The target is excinuclease ABC subunit A from Sphingomonas.

Target sequence: MLKTILVAASLMTATAASAQMANPCPGGTQPATIRHNKIKPGQWATFAKAVAAHNAWYTSHNDPTRTTLVRVLTKGTSGPTVTDAEAVTITRYGPTKSQAARDAAYSAFTDLYRQSSDMADETRVCLPKG

Starting minibinder: SLSRAAKRRIKREAFEEFQRARRRYKNAAEYRREKREAKRNGEKAPYDFDGVGWYSDEEIRLNLIQSKATFILALLL

A model of the two together, with the target as the first chain:
Amino acid sequence: MLKTILVAASLMTATAASAQMANPCPGGTQPATIRHNKIKPGQWATFAKAVAAHNAWYTSHNDPTRTTLVRVLTKGTSGPTVTDAEAVTITRYGPTKSQAARDAAYSAFTDLYRQSSDMADETRVCLPKG
Amino acid sequence: SLSRAAKRRIKREAFEEFQRARRRYKNAAEYRREKREAKRNGEKAPYDFDGVGWYSDEEIRLNLIQSKATFILALLL
């Protein structure tokens, strides 16, 4: 009785936590992916739409993961100038990464990314929270 | 002793984790297939849009086994 209750209580208290994928990041940081994207000529608006659709897909699955679109600066004659030829995206993952279904909305946003860009680099990082 | 509501909550949470693990396993298999196809065609590796590439295939498989076992045990409540 007591041993059975202790085992059951341990299972119940650890069920969700033990079933989740481990978070390898130190305390105060969260898992993220930084991508450097080369934007095809004339395709900035399509790429921005892809990022919005990517986030809408996460939202539709109650996933708090979010991708931030970051502008890239390049040299200009009067100092740094924003370019549409490149973009950085930063995806900060929620605690249950890779749980959202690859449904029609997934296909839609991935098609927009493919239409508008080529990924030059992808780096997995632990970002400060907040 | 656990209330009926607590038992239902534990079963639901275990089921949801198992379903998440199943989906992650399926997504990882699709990502692996996409990577193999890209390599055969001399193309760059596909984007890891859902983050499944953060984990090894072995970690994902083990997580599926663990979450299934946890759910099966929860059904005994």

All structures and binding outcomes here are computed predictions, with no affinity measurements behind them.

The first candidate puts asparagine in place of Arg20 and glutamine in place of Arg23 in the binder's first helix, and predicted binding is stronger. Arg20 only grazes the target, whereas Asn20 rests against target Ser98 and Gln99 and takes over Arg23's hydrogen bond to the Gln99 backbone. Shorter, neutral side chains may suit a target loop carrying Lys97 and Arg102, though neither mutation is tested alone. Both carry forward in the incumbent, the best design so far.

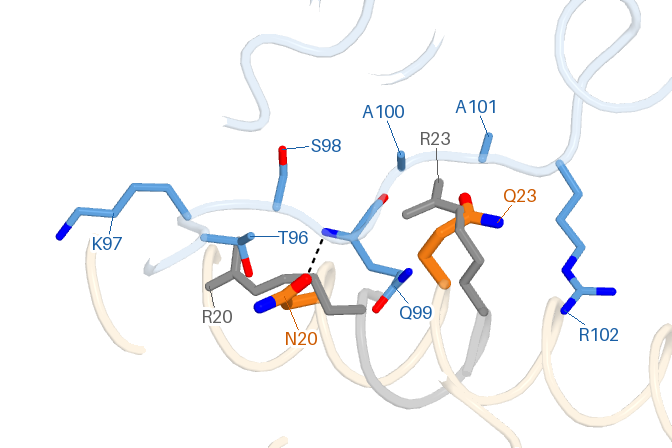
Asparagine for Arg20 and glutamine for Arg23 beside target residues Thr96 to Arg102, with old side chains gray, new ones orange and the target's blue. Each close-up shows one of several predicted models, with close polar atoms joined by dashes; only those that persist from model to model count as bonds in the text.

Leucine in place of Asp50 with glutamate in place of Tyr55, both in the binder's loop, is expected to reduce affinity. Leu50 still touches target Trp57 and Tyr106 but cannot keep the salt bridge to Arg102, and Glu55 gives up tyrosine's packing against target Met21. Either loss could be responsible.

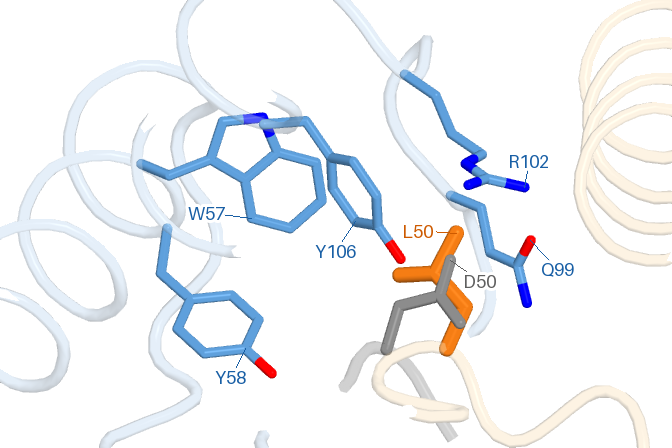
Leucine for Asp50 among target Trp57, Arg102 and Tyr106.

Arginine in place of Glu30, in the first helix, leaves predicted binding about the same. Glu30 hardly reaches target Arg102, while Arg30 hydrogen-bonds to its backbone and to target Ser107. Losses elsewhere, including binder Glu34's salt bridge to Arg102, may cancel the gain. Glu30 stays.

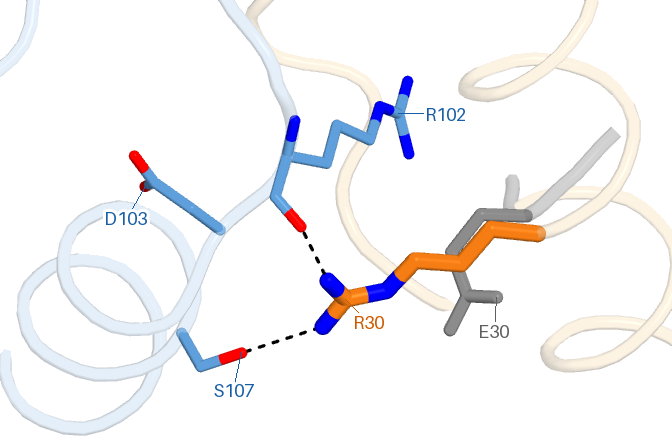
Arginine for Glu30 near target Arg102, Asp103 and Ser107.

Leucine in place of Arg24, on the same helix, is favored by the calculation. Arginine touches target Met21 and Gln99, and leucine only Gln99, so local packing does not explain the result. Shedding a positive charge near the basic target loop may help, as may the salt bridge that returns between binder Glu30 and target Arg102. Leu24 joins the incumbent.

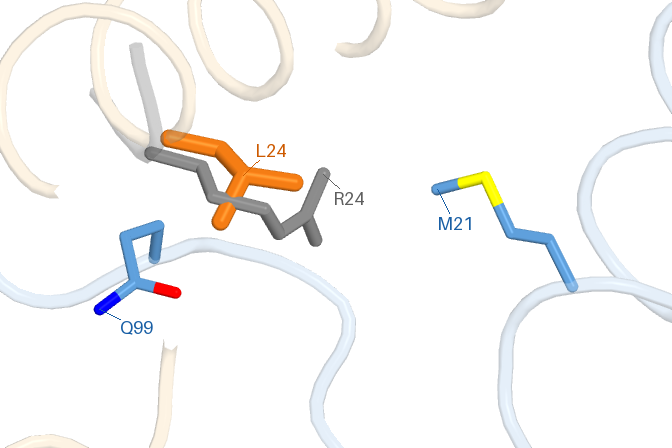
Leucine for Arg24 with target Met21 and Gln99.

In the binder's loop, leucine in place of Trp54 is expected to enhance affinity. It keeps the contacts with target Pro31 and Arg124 and gives up Pro24, Ala32 and Tyr93. Meanwhile binder Leu24 reaches target Met21 and binder Phe49 regains its packing against target His54, so a smaller hydrophobic residue may let the surrounding interface settle. Leu54 is kept.

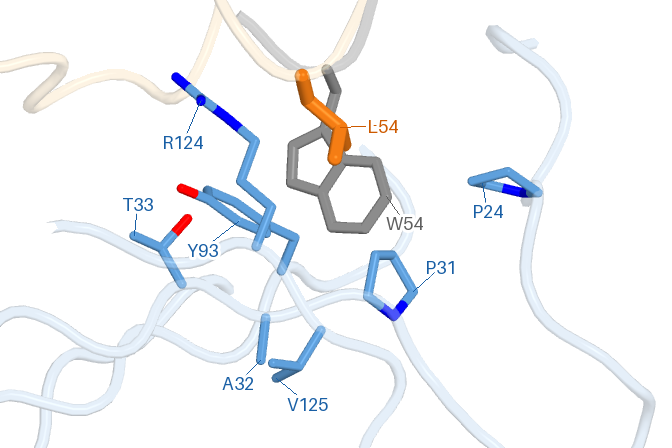
Leucine for Trp54 beside target Pro24, Pro31, Tyr93 and Arg124.

Tryptophan in place of Asn27, in the first helix, is predicted to be severely damaging. Asparagine hydrogen-bonds to the backbone of target Ala100. Tryptophan lies against target Lys97, Ala100 and Arg102 without that bond, and binder Asn20 loses its own bond to target Gln99. The bulky ring probably disrupts a close polar fit.

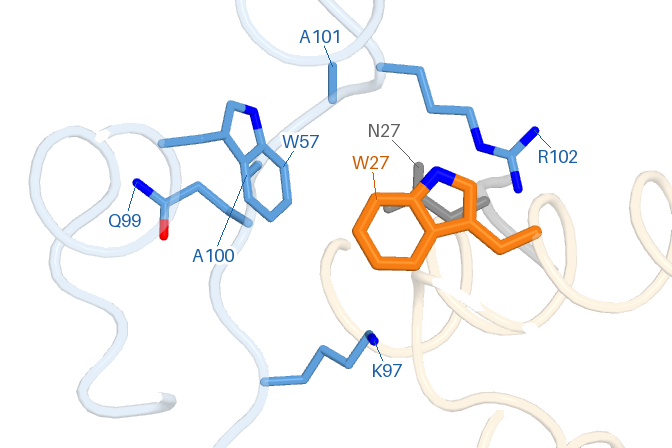
Tryptophan for Asn27 near target Lys97, Ala100 and Arg102.

Glutamine in place of Tyr31 in the first helix, with phenylalanine in place of Tyr47 in the loop, is predicted to be tolerated without gain. Position 31 goes from marginal contact to a hydrogen bond with target Arg102. Phe47 touches more of the target but, lacking a hydroxyl, loses the bond to the target Met119 backbone. The exchange appears even, and neither mutation is kept.

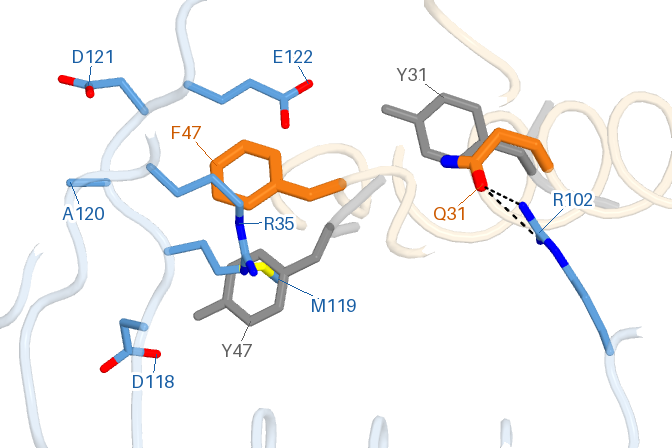
Phenylalanine for Tyr47 and glutamine for Tyr31 with target Arg35, Arg102, Met119 and Glu122.

With phenylalanine in place of Val52 in the binder's loop, predicted binding is weaker. Valine only brushes target Gln99 and Arg102, and phenylalanine finds no lasting partner. The cost seems to fall on its neighbors: binder Phe49 loses its backbone bond to target His54 and its contact with Tyr106, and binder Asp50 leaves target Trp57.

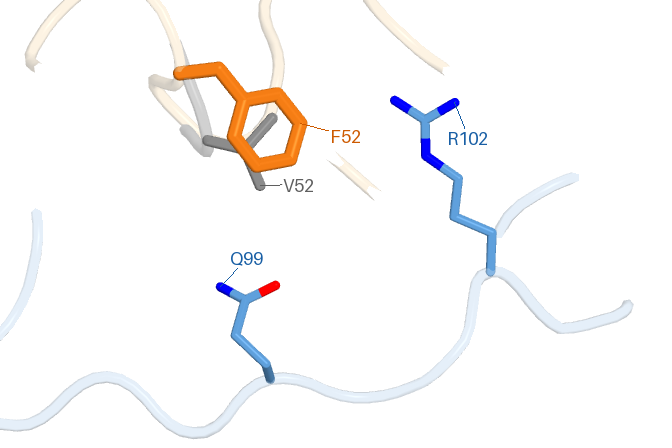
Phenylalanine for Val52 near target Gln99 and Arg102.

Arginine in place of Tyr31 with proline in place of Tyr47 is predicted to be advantageous. The direct contacts do not show why: Arg31 sits near the like charge of target Arg124, and Pro47 touches target Met119 without tyrosine's hydrogen bond. Proline may stiffen the loop usefully, and binder Lys44 gains a bond to the target Ala120 backbone, but credit cannot be divided between the mutations. Both enter the incumbent.

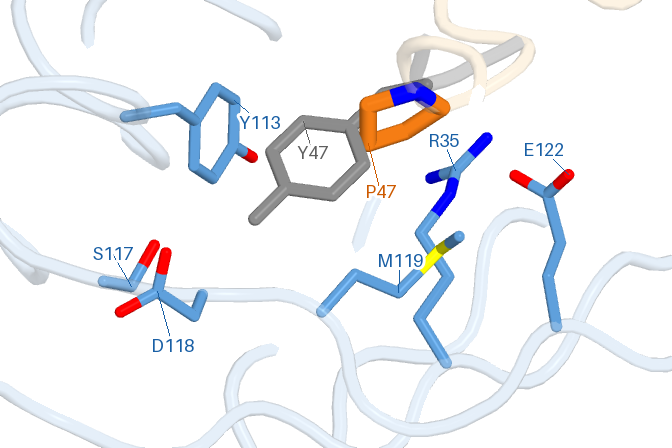
Proline for Tyr47 beside target Tyr113, Asp118 and Met119.

Arginine in place of Glu17, in the first helix, is strongly disfavored by the calculation. Glu17 rests against target Ala19, whereas Arg17 forms a salt bridge with target Asp118 and the binder docks differently. That ion pair belongs to another arrangement, so it cannot be counted as an addition to the existing interface.

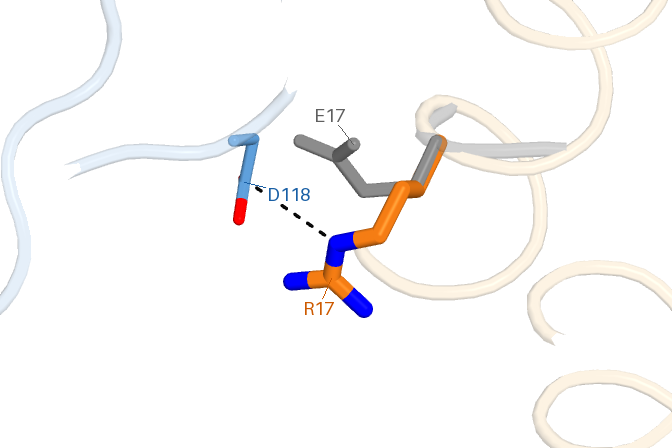
Arginine for Glu17 with target Asp118, the old binder overlaid on the new pose.

Asparagine in place of Glu17 has little effect on predicted affinity. It trades the contact with target Ala19 for a hydrogen bond to the Ala16 backbone, which suggests that a negative charge is not essential here. The incumbent keeps Glu17.

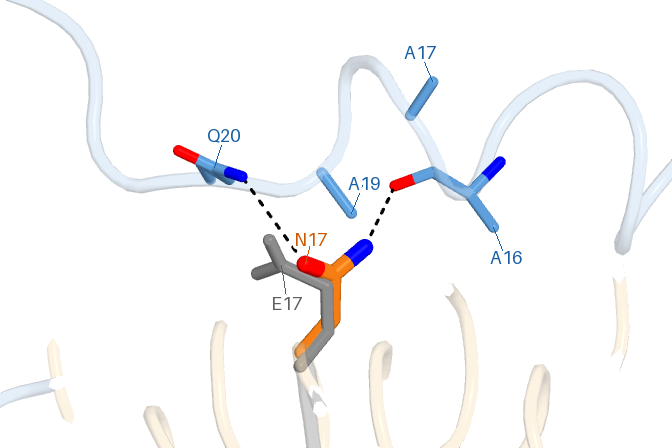
Asparagine for Glu17 near target Ala16 and Ala19.

Histidine in place of Gln23, further along that helix, is expected to reduce affinity. It bonds to the backbone of target Gln99 but drops glutamine's contact with Ala101, while binder Asn20 loses its Gln99 bond and its contact with target Lys97. The two binder positions may compete for the same stretch of backbone.

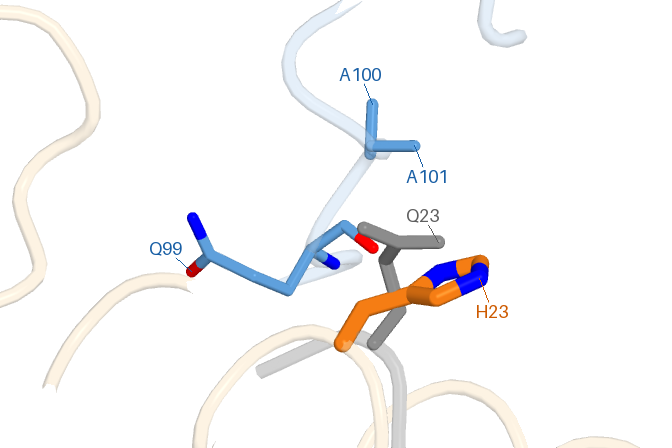
Histidine for Gln23 beside target Gln99, Ala100 and Ala101.

The next candidate has tyrosine in place of Glu17 and tryptophan in place of Asp48, and predicted binding is much weaker. Tyr17 touches target Ala19 just as glutamate does. In the loop, Trp48 loses aspartate's salt bridge to target Arg124 and a backbone bond to Glu122. That makes position 48 the likelier cause, though this pair cannot establish it.

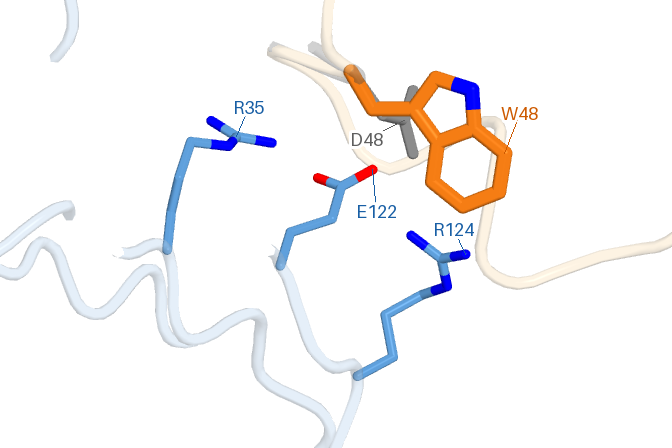
Tryptophan for Asp48 with target Arg35, Glu122 and Arg124.

Glutamine in place of Asn20 plus phenylalanine in place of Leu24 comes out about level in the calculation. Gln20 preserves the bond to the target Gln99 backbone, and Phe24 keeps leucine's contacts with target Met21 and Gln99 while adding Ser98. Each seems to do its predecessor's job, and the incumbent stands.

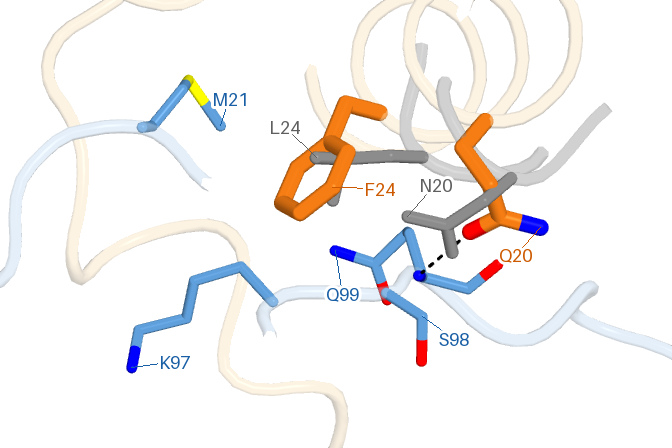
Phenylalanine for Leu24 and glutamine for Asn20 near target Met21, Ser98 and Gln99.

Tyrosine in place of Asp50 is expected to reduce affinity sharply. It retains the contacts with target Trp57 and Tyr106 and adds hydrogen bonds to the backbone of Ala100, Ala101 and Arg102. However, the Arg102 salt bridge disappears, as does binder Phe49's backbone bond to target His54. Together with the earlier Leu50 candidate, this suggests that a small acidic residue is worth more here than extra contacts.

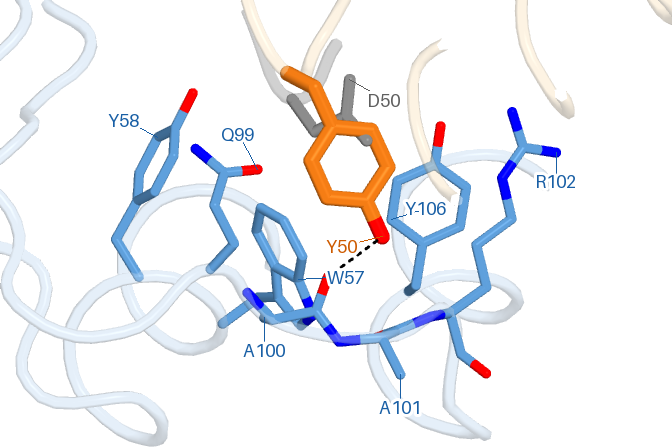
Tyrosine for Asp50 among target Trp57, Ala100, Arg102 and Tyr106.

Glutamine in place of Glu30 with tryptophan in place of Phe49 is predicted to be tolerated, with no advantage. Gln30 stays against target Arg102 without a salt bridge. Trp49 occupies phenylalanine's site among target Tyr106, Phe109, Thr110 and Tyr113, its backbone still bonded to His54 and Tyr58, so there seems to be room for a larger ring. Neither mutation is retained.

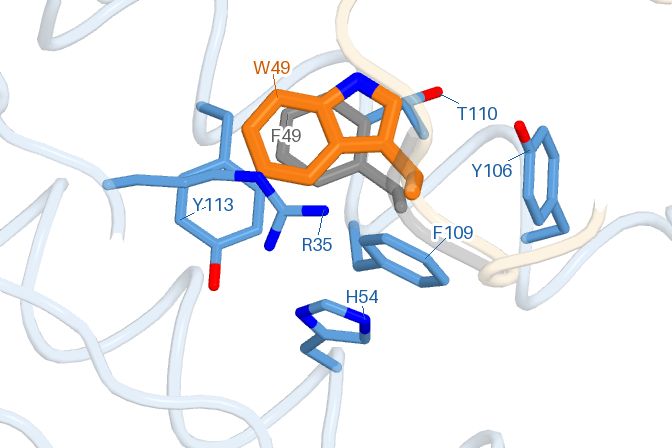
Tryptophan for Phe49 beside target His54, Tyr106, Phe109 and Tyr113.

In the binder's second helix, tyrosine in place of Asn63 leaves predicted binding essentially unchanged. Asparagine touches target Met21, and the ring extends that contact to Ala19 and Gln20. Covering more of this target loop apparently adds little, and Asn63 stays.

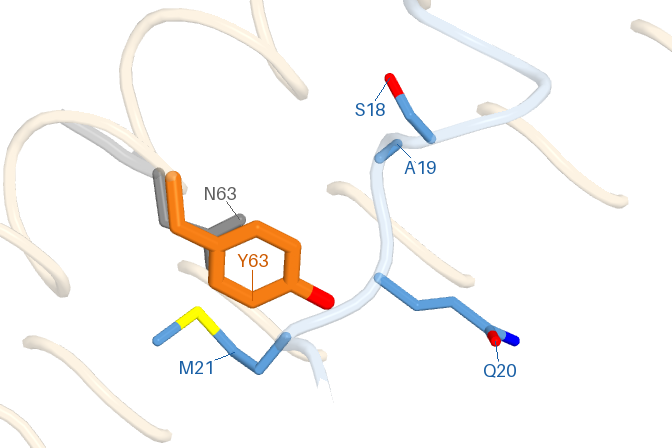
Tyrosine for Asn63 along target Ala19, Gln20 and Met21.

Tryptophan in place of Asp48, this time alone, is predicted to be highly damaging. Its backbone still bonds to target Arg35, but the Arg124 salt bridge and Glu122 hydrogen bond give way to simple packing. This mutation is therefore enough for a large predicted loss without Tyr17, probably because a bulky ring cannot replace those polar interactions.

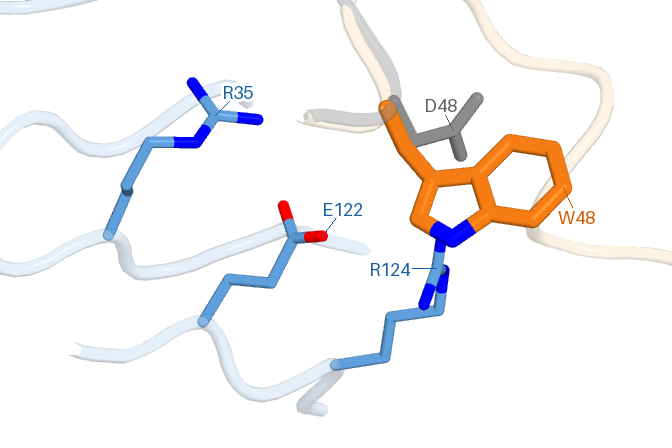
Tryptophan for Asp48 as a single mutation, near target Arg35, Glu122 and Arg124.

Leucine in place of Phe49 in the loop, with methionine in place of Leu73 in the second helix, is neither favored nor disfavored by the calculation. Leu49 keeps phenylalanine's packing partners and its backbone bonds to target His54 and Tyr58, and Met73 still touches target Leu11. Position 49 thus appears not to require an aromatic ring. The incumbent is unchanged.

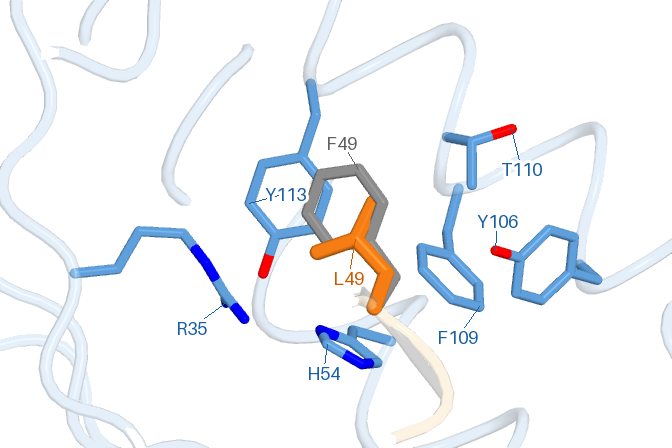
Leucine for Phe49 among target His54, Tyr106, Phe109 and Tyr113.

The best design overall carries Asn20, Gln23, Leu24, Arg31, Pro47 and Leu54. Its predicted binding is much stronger than that of the starting design, and its interface is modelled with confidence.

Final sequence: SLSRAAKRRIKREAFEEFQNARQLYKNAAERRREKREAKRNGEKAPPDFDGVGLYSDEEIRLNLIQSKATFILALLL

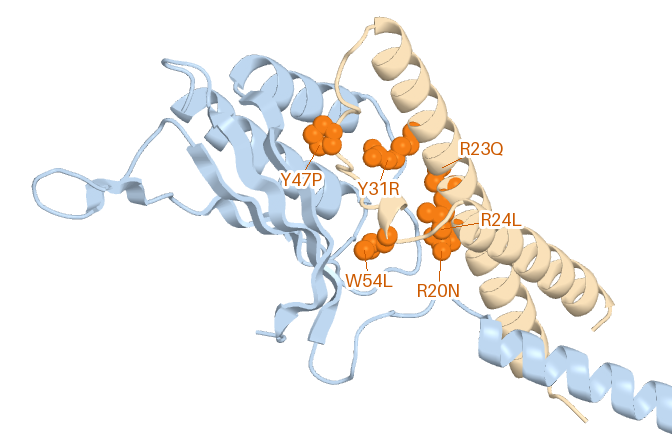
The whole final complex, with the target pale blue, the binder pale orange and side chains that differ from the start as orange spheres.

Against this target, the predictions favor a binder loop with an aspartate on each side of a hydrophobic residue. Binder Asp48 pairs with target Arg124 and binder Asp50 with target Arg102, and an aromatic replacement for either is heavily penalized. Between them, position 49 sits against target Tyr106, Phe109, Thr110 and Tyr113 while its backbone bonds to His54 and Tyr58. Phenylalanine fits there, and candidates with leucine or tryptophan fare similarly. Elsewhere in the binder's loop, leucine is preferred to tryptophan at 54 and valine to phenylalanine at 52. Pro47 is favored together with Arg31, their separate effects being unknown.

Along the binder's first helix, the predictions favor neutral amides at 20, 23 and 27 facing the target loop from Lys97 to Arg102, with 20 and 27 bonding to its backbone. They also favor a hydrophobic residue at 24, near target Met21 and Gln99. Binder positions 30 and 63 are more permissive. The mutations to avoid on the first helix are arginine at 17, histidine at 23 and tryptophan at 27. Across the interface, extra contact from a larger side chain is not by itself a reason to expect stronger binding, particularly when it costs one of the aspartate salt bridges.